Engineer: The target is a tetratricopeptide repeat protein from Polyangiaceae: MRRIGALVAWSFCLFALGCGSYLGSAQRAYQEGRYLEAAENLGDHEAEVPRLPPAKQANYGLYRGLSLMRLGDHDAASQWLDFAANVEQKRPGSLLPAQRRELEDARDKLAKTVETESATGPLALPTRPVSDEQP

The starting design is a nanobody: QVQLVESGGGLVRPGGSLRLSCAASGSTVSDYSTGWYRQAPGKQRELVARILTFGFINYADSVKGRFTISRDNAKNAVYLQMNSLKPEDTAVYYCNAYDLNRLGANYWGQGTQVTVSS

In silico complex, binder last:
């Protein structure tokens, strides 16, 4: 599949995040498949998130969520993608149109994955929970 | 390790209110993403409300405008104020704490039953 997103990603980095920042570095790491690096870089800066402008907050949530999803931490991924969606809802335009589509696609995929794991996996809650079976 | 104990469940008539409490011990509750899930008999567990470490709050669409999550860091507790209760809110409600910075650090309470019935 041909990647037109490289030019869009660089334009977004220059336009919204500033190249060389931890947000730009995390976005690049995610796009290059280095998901753990992206998630850890963003995690190291979590305390700054409340002070970021909406565009940076939404991008923070998007790439942290996307990276965690790829790492298989679906619960944490869902929480960060929901944060990004809420920022975009309150301030439309915080994400580029392609990023909004990626966000909603990821949230839909996570909703299907969580339903499957809850219905069939060992993570499903019992109808009468037992406290001593939580590894 | 954080330990979570829910309370405040019970039987209430439609349109009534309940306040659920989740007392945390062993760790500071504000270090976690915390929230409430519910599971009705024969249904999947679903998110009700969640508050992230820095205070961002998210609600399920089915409870927006009726339920309010809050956190009291001095009491190390999380609350769910449930107003305008409907029979479909009947479920076991679980408190959850999740360390967003550490994969797999996910803690659950034992649950408290909420029954909304005429």
């Amino acid at each position: 599949m041909r990647r037109i997103g490289a030019l869009v990603a660089w334009s977004f980095c220059l336009f919204a995040l500033g190249c060389g920042s931890y947000l730009g570095s995390a976005q690049r790491a995610y796009q290059e498949g280095r998901y753990l690096e992206a998630a850890e870089n963003l995690g190291d800066h979590e305390a700054e998130v409340p002070r970021l402008p909406p565009a940076k907050q939404a991008n923070y949530g998007l790439y942290r969520g996307l990276s965690l999803m790829r790492l298989g931490d679906h619960d944490a991924a869902s929480q960060w993608l929901d944060f990004a969606a809420n920022v975009e809802q309150k301030r439309p335009g915080s994400l580029l149109p392609a990023q909004r589509r990626e966000l909603e696609d990821a949230r839909d995929k996570l909703a299907k994955t969580v339903e499957t794991e809850s219905a069939t996996g060992p993570l499903a809650l019992p109808t009468r929970p037992v406290s001593d079976e939580q590894p | 390790q954080v330990q979570l104990v829910e309370s405040g469940g019970g039987l209430v008539r439609p349109g009534g209110s309940l306040r659920l409490s989740c007392a945390a011990s062993g760790s500071t509750v504000s270090d976690y993403s915390t929230g409430w899930y519910r599971q009705a008999p024969g249904k999947q567990r679903e998110l009700v409300a969640r508050i992230l470490t820095f205070g961002f709050i998210n609600y399920a669409d089915s409870v927006k405008g009726r339920f309010t999550i809050s956190r009291d860091n001095a009491k190390n507790a999380v609350y769910l104020q449930m107003n305008s209760l409907k029979p479909e809110d009947t479920a076991v409600y679980y408190c959850n704490a999740y360390d967003l910075n550490r994969l797999g650090a996910n803690y659950w309470g034992q649950g408290t039953q909420v029954t909304v019935s005429s």

How does it sit?

Analyst: Every structure and binding effect here is a model's prediction, with no assay behind it. Numbering is sequential along each chain. The binder's CDR2 lays Leu52, Phe54 and Phe56 over a largely hydrophobic patch around target Trp80 and Phe83. Binder Ser33, Thr53 and Asn58 hydrogen-bond to target Gln79, Glu46 and Asp82, respectively, while CDR3 reaches target Arg64, Asp73 and Ala76.

Engineer: Is L52R tolerated without loss of affinity?

Analyst: No, predicted affinity falls sharply. Binder Leu52 rests against target Trp80, whereas the arginine design has no reliable pose. A long, charged side chain probably suits that hydrophobic spot poorly.

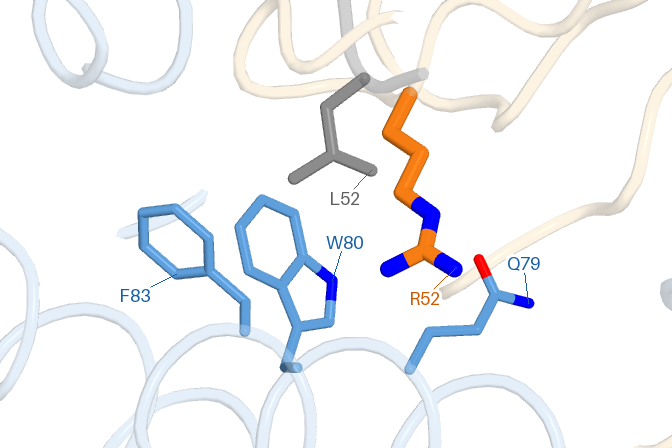
L52R near target Gln79, Trp80 and Phe83, with the old side chain gray, the new one orange and target residues blue. Throughout, dashed lines are the polar contacts of just the one model drawn; the text counts only contacts that most of the models share.

Engineer: Would Y98W bind less well than our reference, the starting design?

Analyst: Yes, it is predicted to bind less well. In CDR3, Tyr98 hydrogen-bonds to target Asp73 and lies against Asp75 and Ala76. The tryptophan design cannot be placed with confidence; its bulkier ring may be unable to keep that bond.

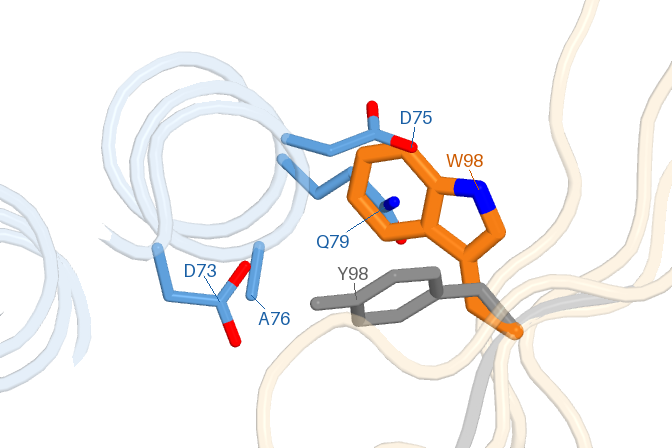
Y98W laid onto the earlier design's pose, beside target Asp73, Asp75 and Ala76.

Engineer: How does binding shift, if at all, with G104N?

Analyst: Predicted binding shifts strongly upward, making this the reference. Gly104 in CDR3 only grazes target Asp73, while asparagine settles against it and adds a backbone hydrogen bond as the pose adjusts. Replacing flexible glycine may steady the loop in a shape that suits this contact.

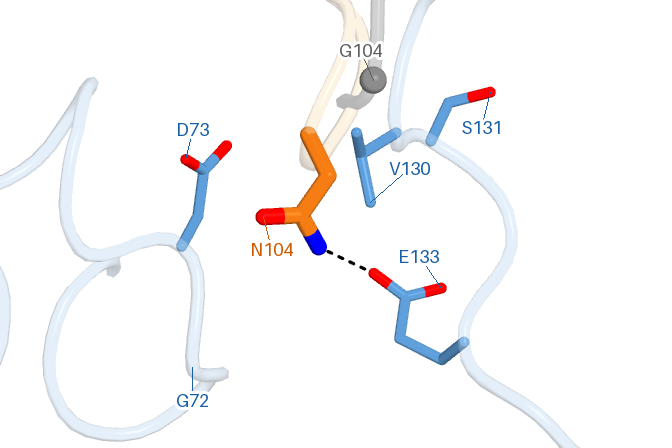
G104N with target Gly72, Asp73, Val130 and Ser131.

Engineer: With Asn104 carried forward, is F56Y tolerated?

Analyst: No, the model has it losing affinity. Binder Phe56 lies against target Phe83 and Asn86, and so does tyrosine, so the contacts don't explain the loss.

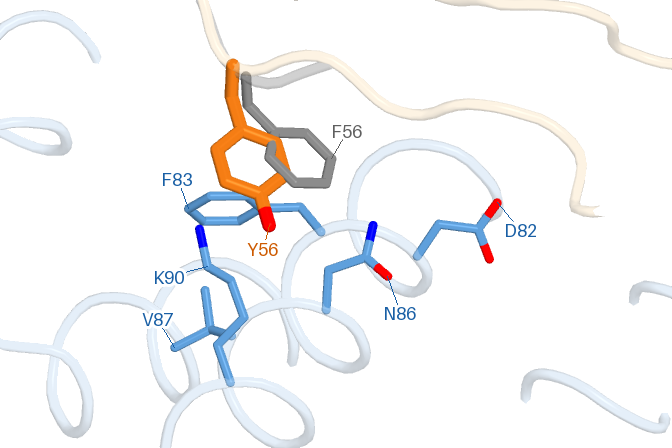
F56Y with target Asp82, Phe83 and Asn86.

Engineer: Would N104Q bind less well than the reference?

Analyst: Yes, weaker binding is expected. Glutamine keeps both kinds of contact with target Asp73 and even adds a hydrogen bond to the backbone of Gly72. The contacts leave the decline unexplained, though a longer side chain may cost more to hold still.

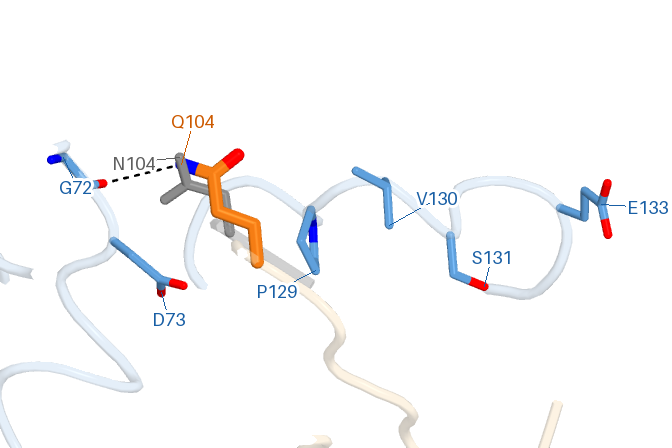
N104Q with target Gly72, Asp73 and Pro129.

Engineer: Can you tell me how binding shifts with Y98F?

Analyst: It drops steeply in the prediction. Without its hydroxyl, binder residue 98 loses the hydrogen bond to target Asp73. The pose moves, and the ring leaves target Ala76, keeping only Asp75. This suggests that a polar link to Asp73 matters more than the ring.

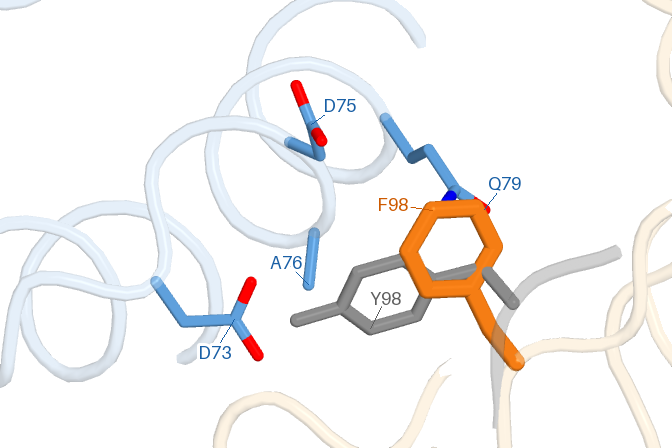
Y98F with target Asp73, Asp75 and Ala76.

Engineer: Can the binder take F56L without losing affinity?

Analyst: No, the computed loss is large. Leucine still touches target Phe83 but gives up Asn86, and the pose changes. Binder Leu52 picks up target Gln79 without making up the difference. Leucine may be too small to span the surface that phenylalanine covers.

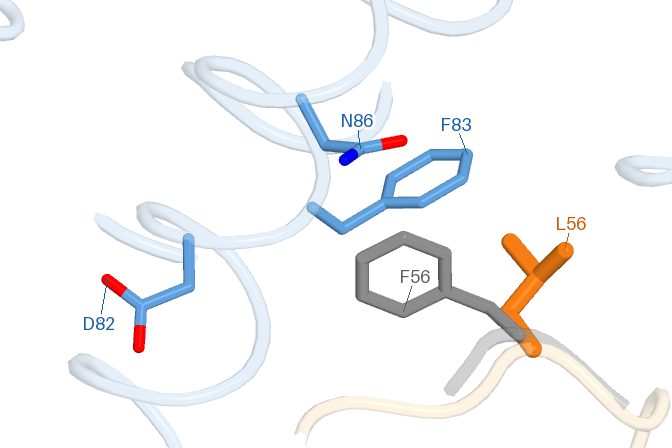
F56L with target Asp82, Phe83 and Asn86.

Engineer: Would the F54Y design bind less well?

Analyst: Yes, far less well by prediction. Binder Phe54 nestles among target Val49, Pro50, Trp80 and Phe83, and with tyrosine no convincing pose emerges. The added hydroxyl may crowd this nonpolar pocket or be buried without a partner.

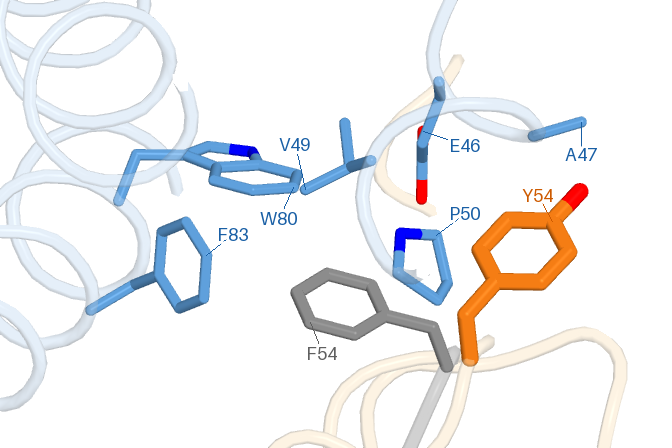
F54Y with target Val49, Pro50, Trp80 and Phe83.

Engineer: Which way, if either, does R50E move binding?

Analyst: Sharply downward, in the model. Arg50 in CDR2 leans on target Gln79, while the glutamate design's placement is uncertain. Reversing the charge near target Asp82 could cause repulsion, and the shorter side chain may also miss Gln79.

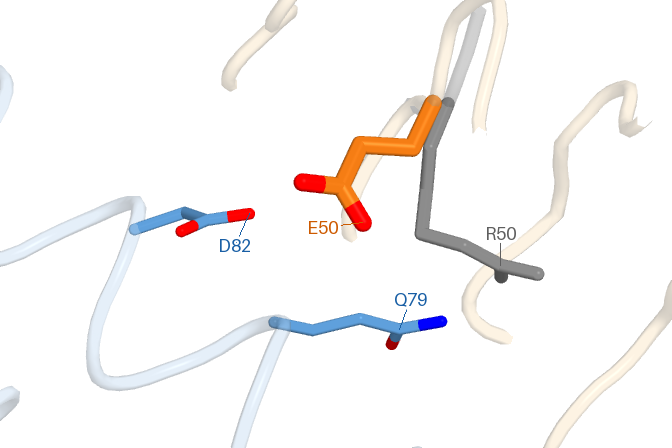
R50E with target Gln79 and Asp82.

Engineer: Is F56K tolerated with affinity intact?

Analyst: No, much of the predicted affinity is lost. The binder gives up the ring that covers target Phe83 and Asn86, and no dependable pose remains. Flexible, charged lysine is probably a poor substitute for that flat, nonpolar surface.

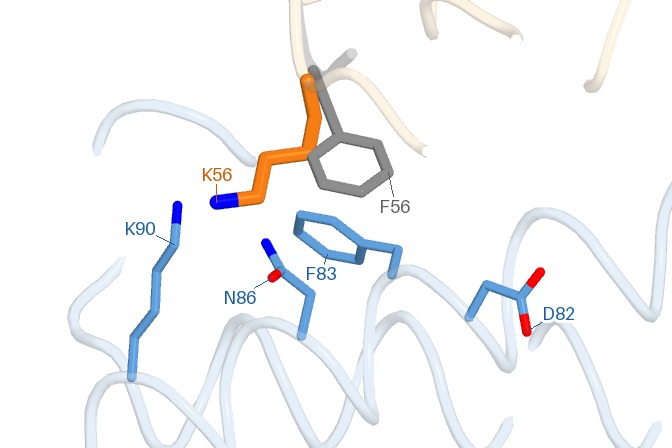
F56K with target Phe83, Asn86 and Lys90.

Engineer: Would Y98K bind less well than the reference?

Analyst: No, it is predicted to bind better, and the reference now carries Lys98 with Asn104. Tyrosine's hydrogen bond to target Asp73 becomes a salt bridge. The pose shifts, keeping target Ala76 in contact and letting Asp75 go. Pairing opposite charges apparently outweighs losing the ring.

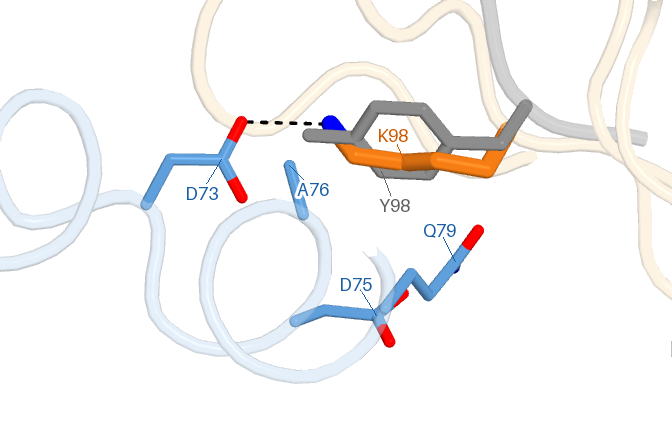
Y98K with target Asp73, Asp75 and Ala76.

Engineer: How does binding shift, if at all, with A105S?

Analyst: Predicted binding stays about the same, so the reference keeps alanine. Ala105 in CDR3 merely brushes target Gln134, and serine finds no lasting contact, although the pose moves. This position seems to contribute little.

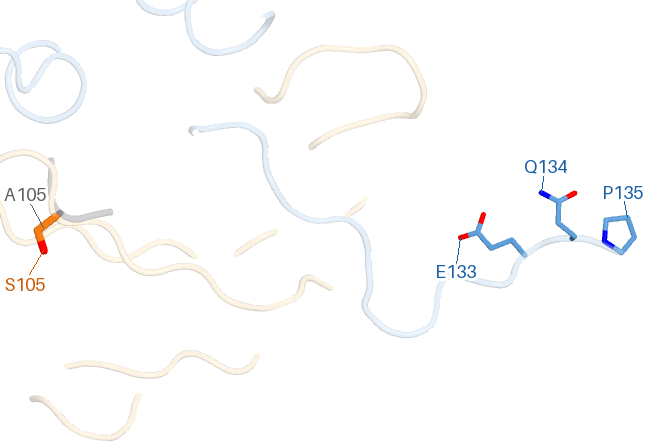
A105S with target Glu133, Gln134 and Pro135.

Engineer: Is the reversion N104G tolerated without loss?

Analyst: No, modelled affinity falls. In this reference, binder Asn104 makes its backbone hydrogen bond to target Asp73 and rests against both Asp73 and Pro135. Glycine hardly reaches Asp73, so asparagine appears to remain useful alongside binder Lys98.

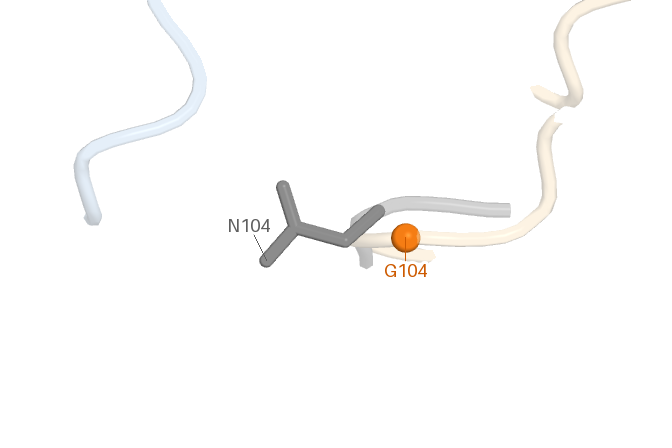
N104G with the old binder laid onto the new pose and no target residue close enough to draw.

Engineer: Would R50S bind less well?

Analyst: Yes, much weaker binding is predicted. Serine scarcely meets target Gln79, which arginine lies against. Since a neutral replacement also fares badly, repulsion alone cannot explain this position; arginine's reach, its positive charge or both probably count.

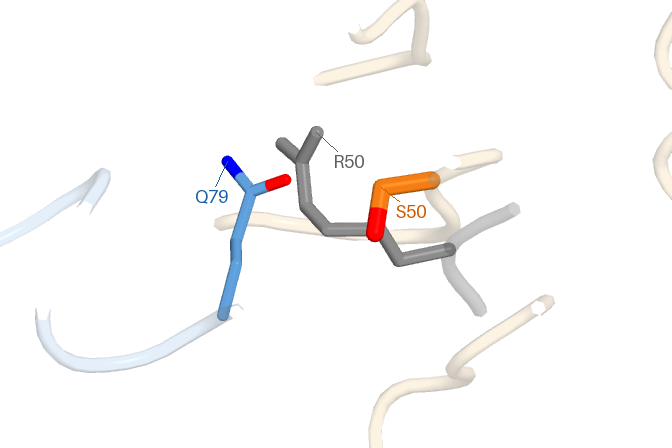
R50S with target Gln79.

Engineer: Could you tell me how binding shifts with F54I?

Analyst: It shifts upward in the prediction, and the mutation joins the reference. Isoleucine keeps phenylalanine's contacts with target Val49, Pro50, Trp80 and Phe83 and adds Glu46, while binder Leu52 gains target Gln79. A compact, branched hydrophobic side chain may let CDR2 seat more closely.

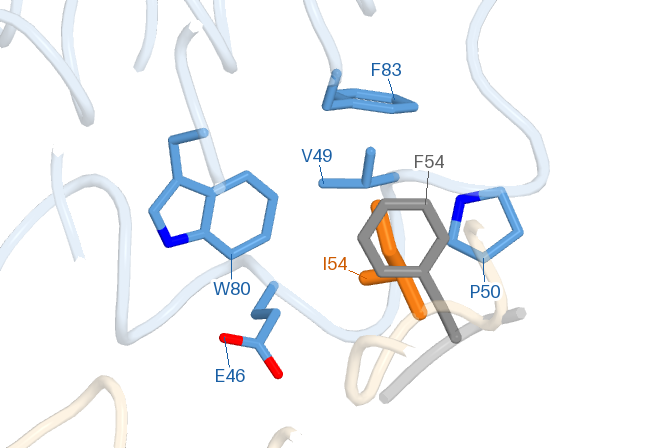
F54I with target Glu46, Val49, Pro50, Trp80 and Phe83.

Engineer: Which design is best overall?

Analyst: F54I/Y98K/G104N, which has a confidently modelled interface and is predicted to bind far better than the start: QVQLVESGGGLVRPGGSLRLSCAASGSTVSDYSTGWYRQAPGKQRELVARILTIGFINYADSVKGRFTISRDNAKNAVYLQMNSLKPEDTAVYYCNAKDLNRLNANYWGQGTQVTVSS

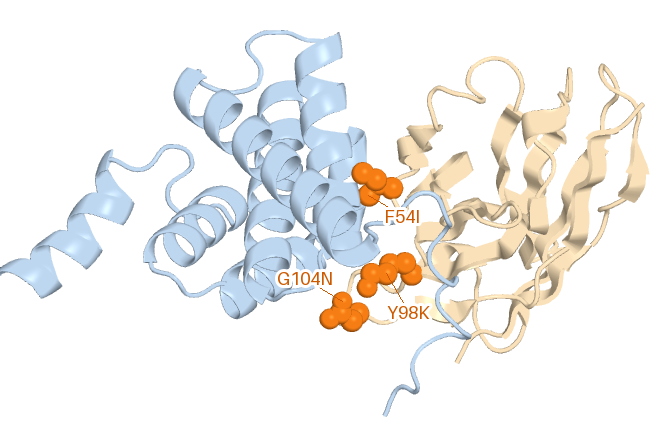
The whole final complex, with the target pale blue, the binder pale orange and the F54I/Y98K/G104N side chains as orange spheres.

Engineer: What does this target want from a binder?

Analyst: The predictions favor a nonpolar CDR2 face over target Trp80 and Phe83, with leucine at binder position 52, isoleucine at 54 and phenylalanine at 56, and Arg50 alongside reaching target Gln79. In CDR3 they favor engaging target Asp73 through a salt bridge from Lys98 and a backbone hydrogen bond from Asn104. Binder Ser33, Thr53, Asn58, Leu100 and Asn101 supply further hydrogen bonds, though no mutation tests them.

They disfavor a positive charge at binder position 52 or 56, a ring hydroxyl at 54 or 56, leucine at 56, and a short or acidic residue at 50. In CDR3, they argue against phenylalanine or tryptophan at 98 and glycine or glutamine at 104.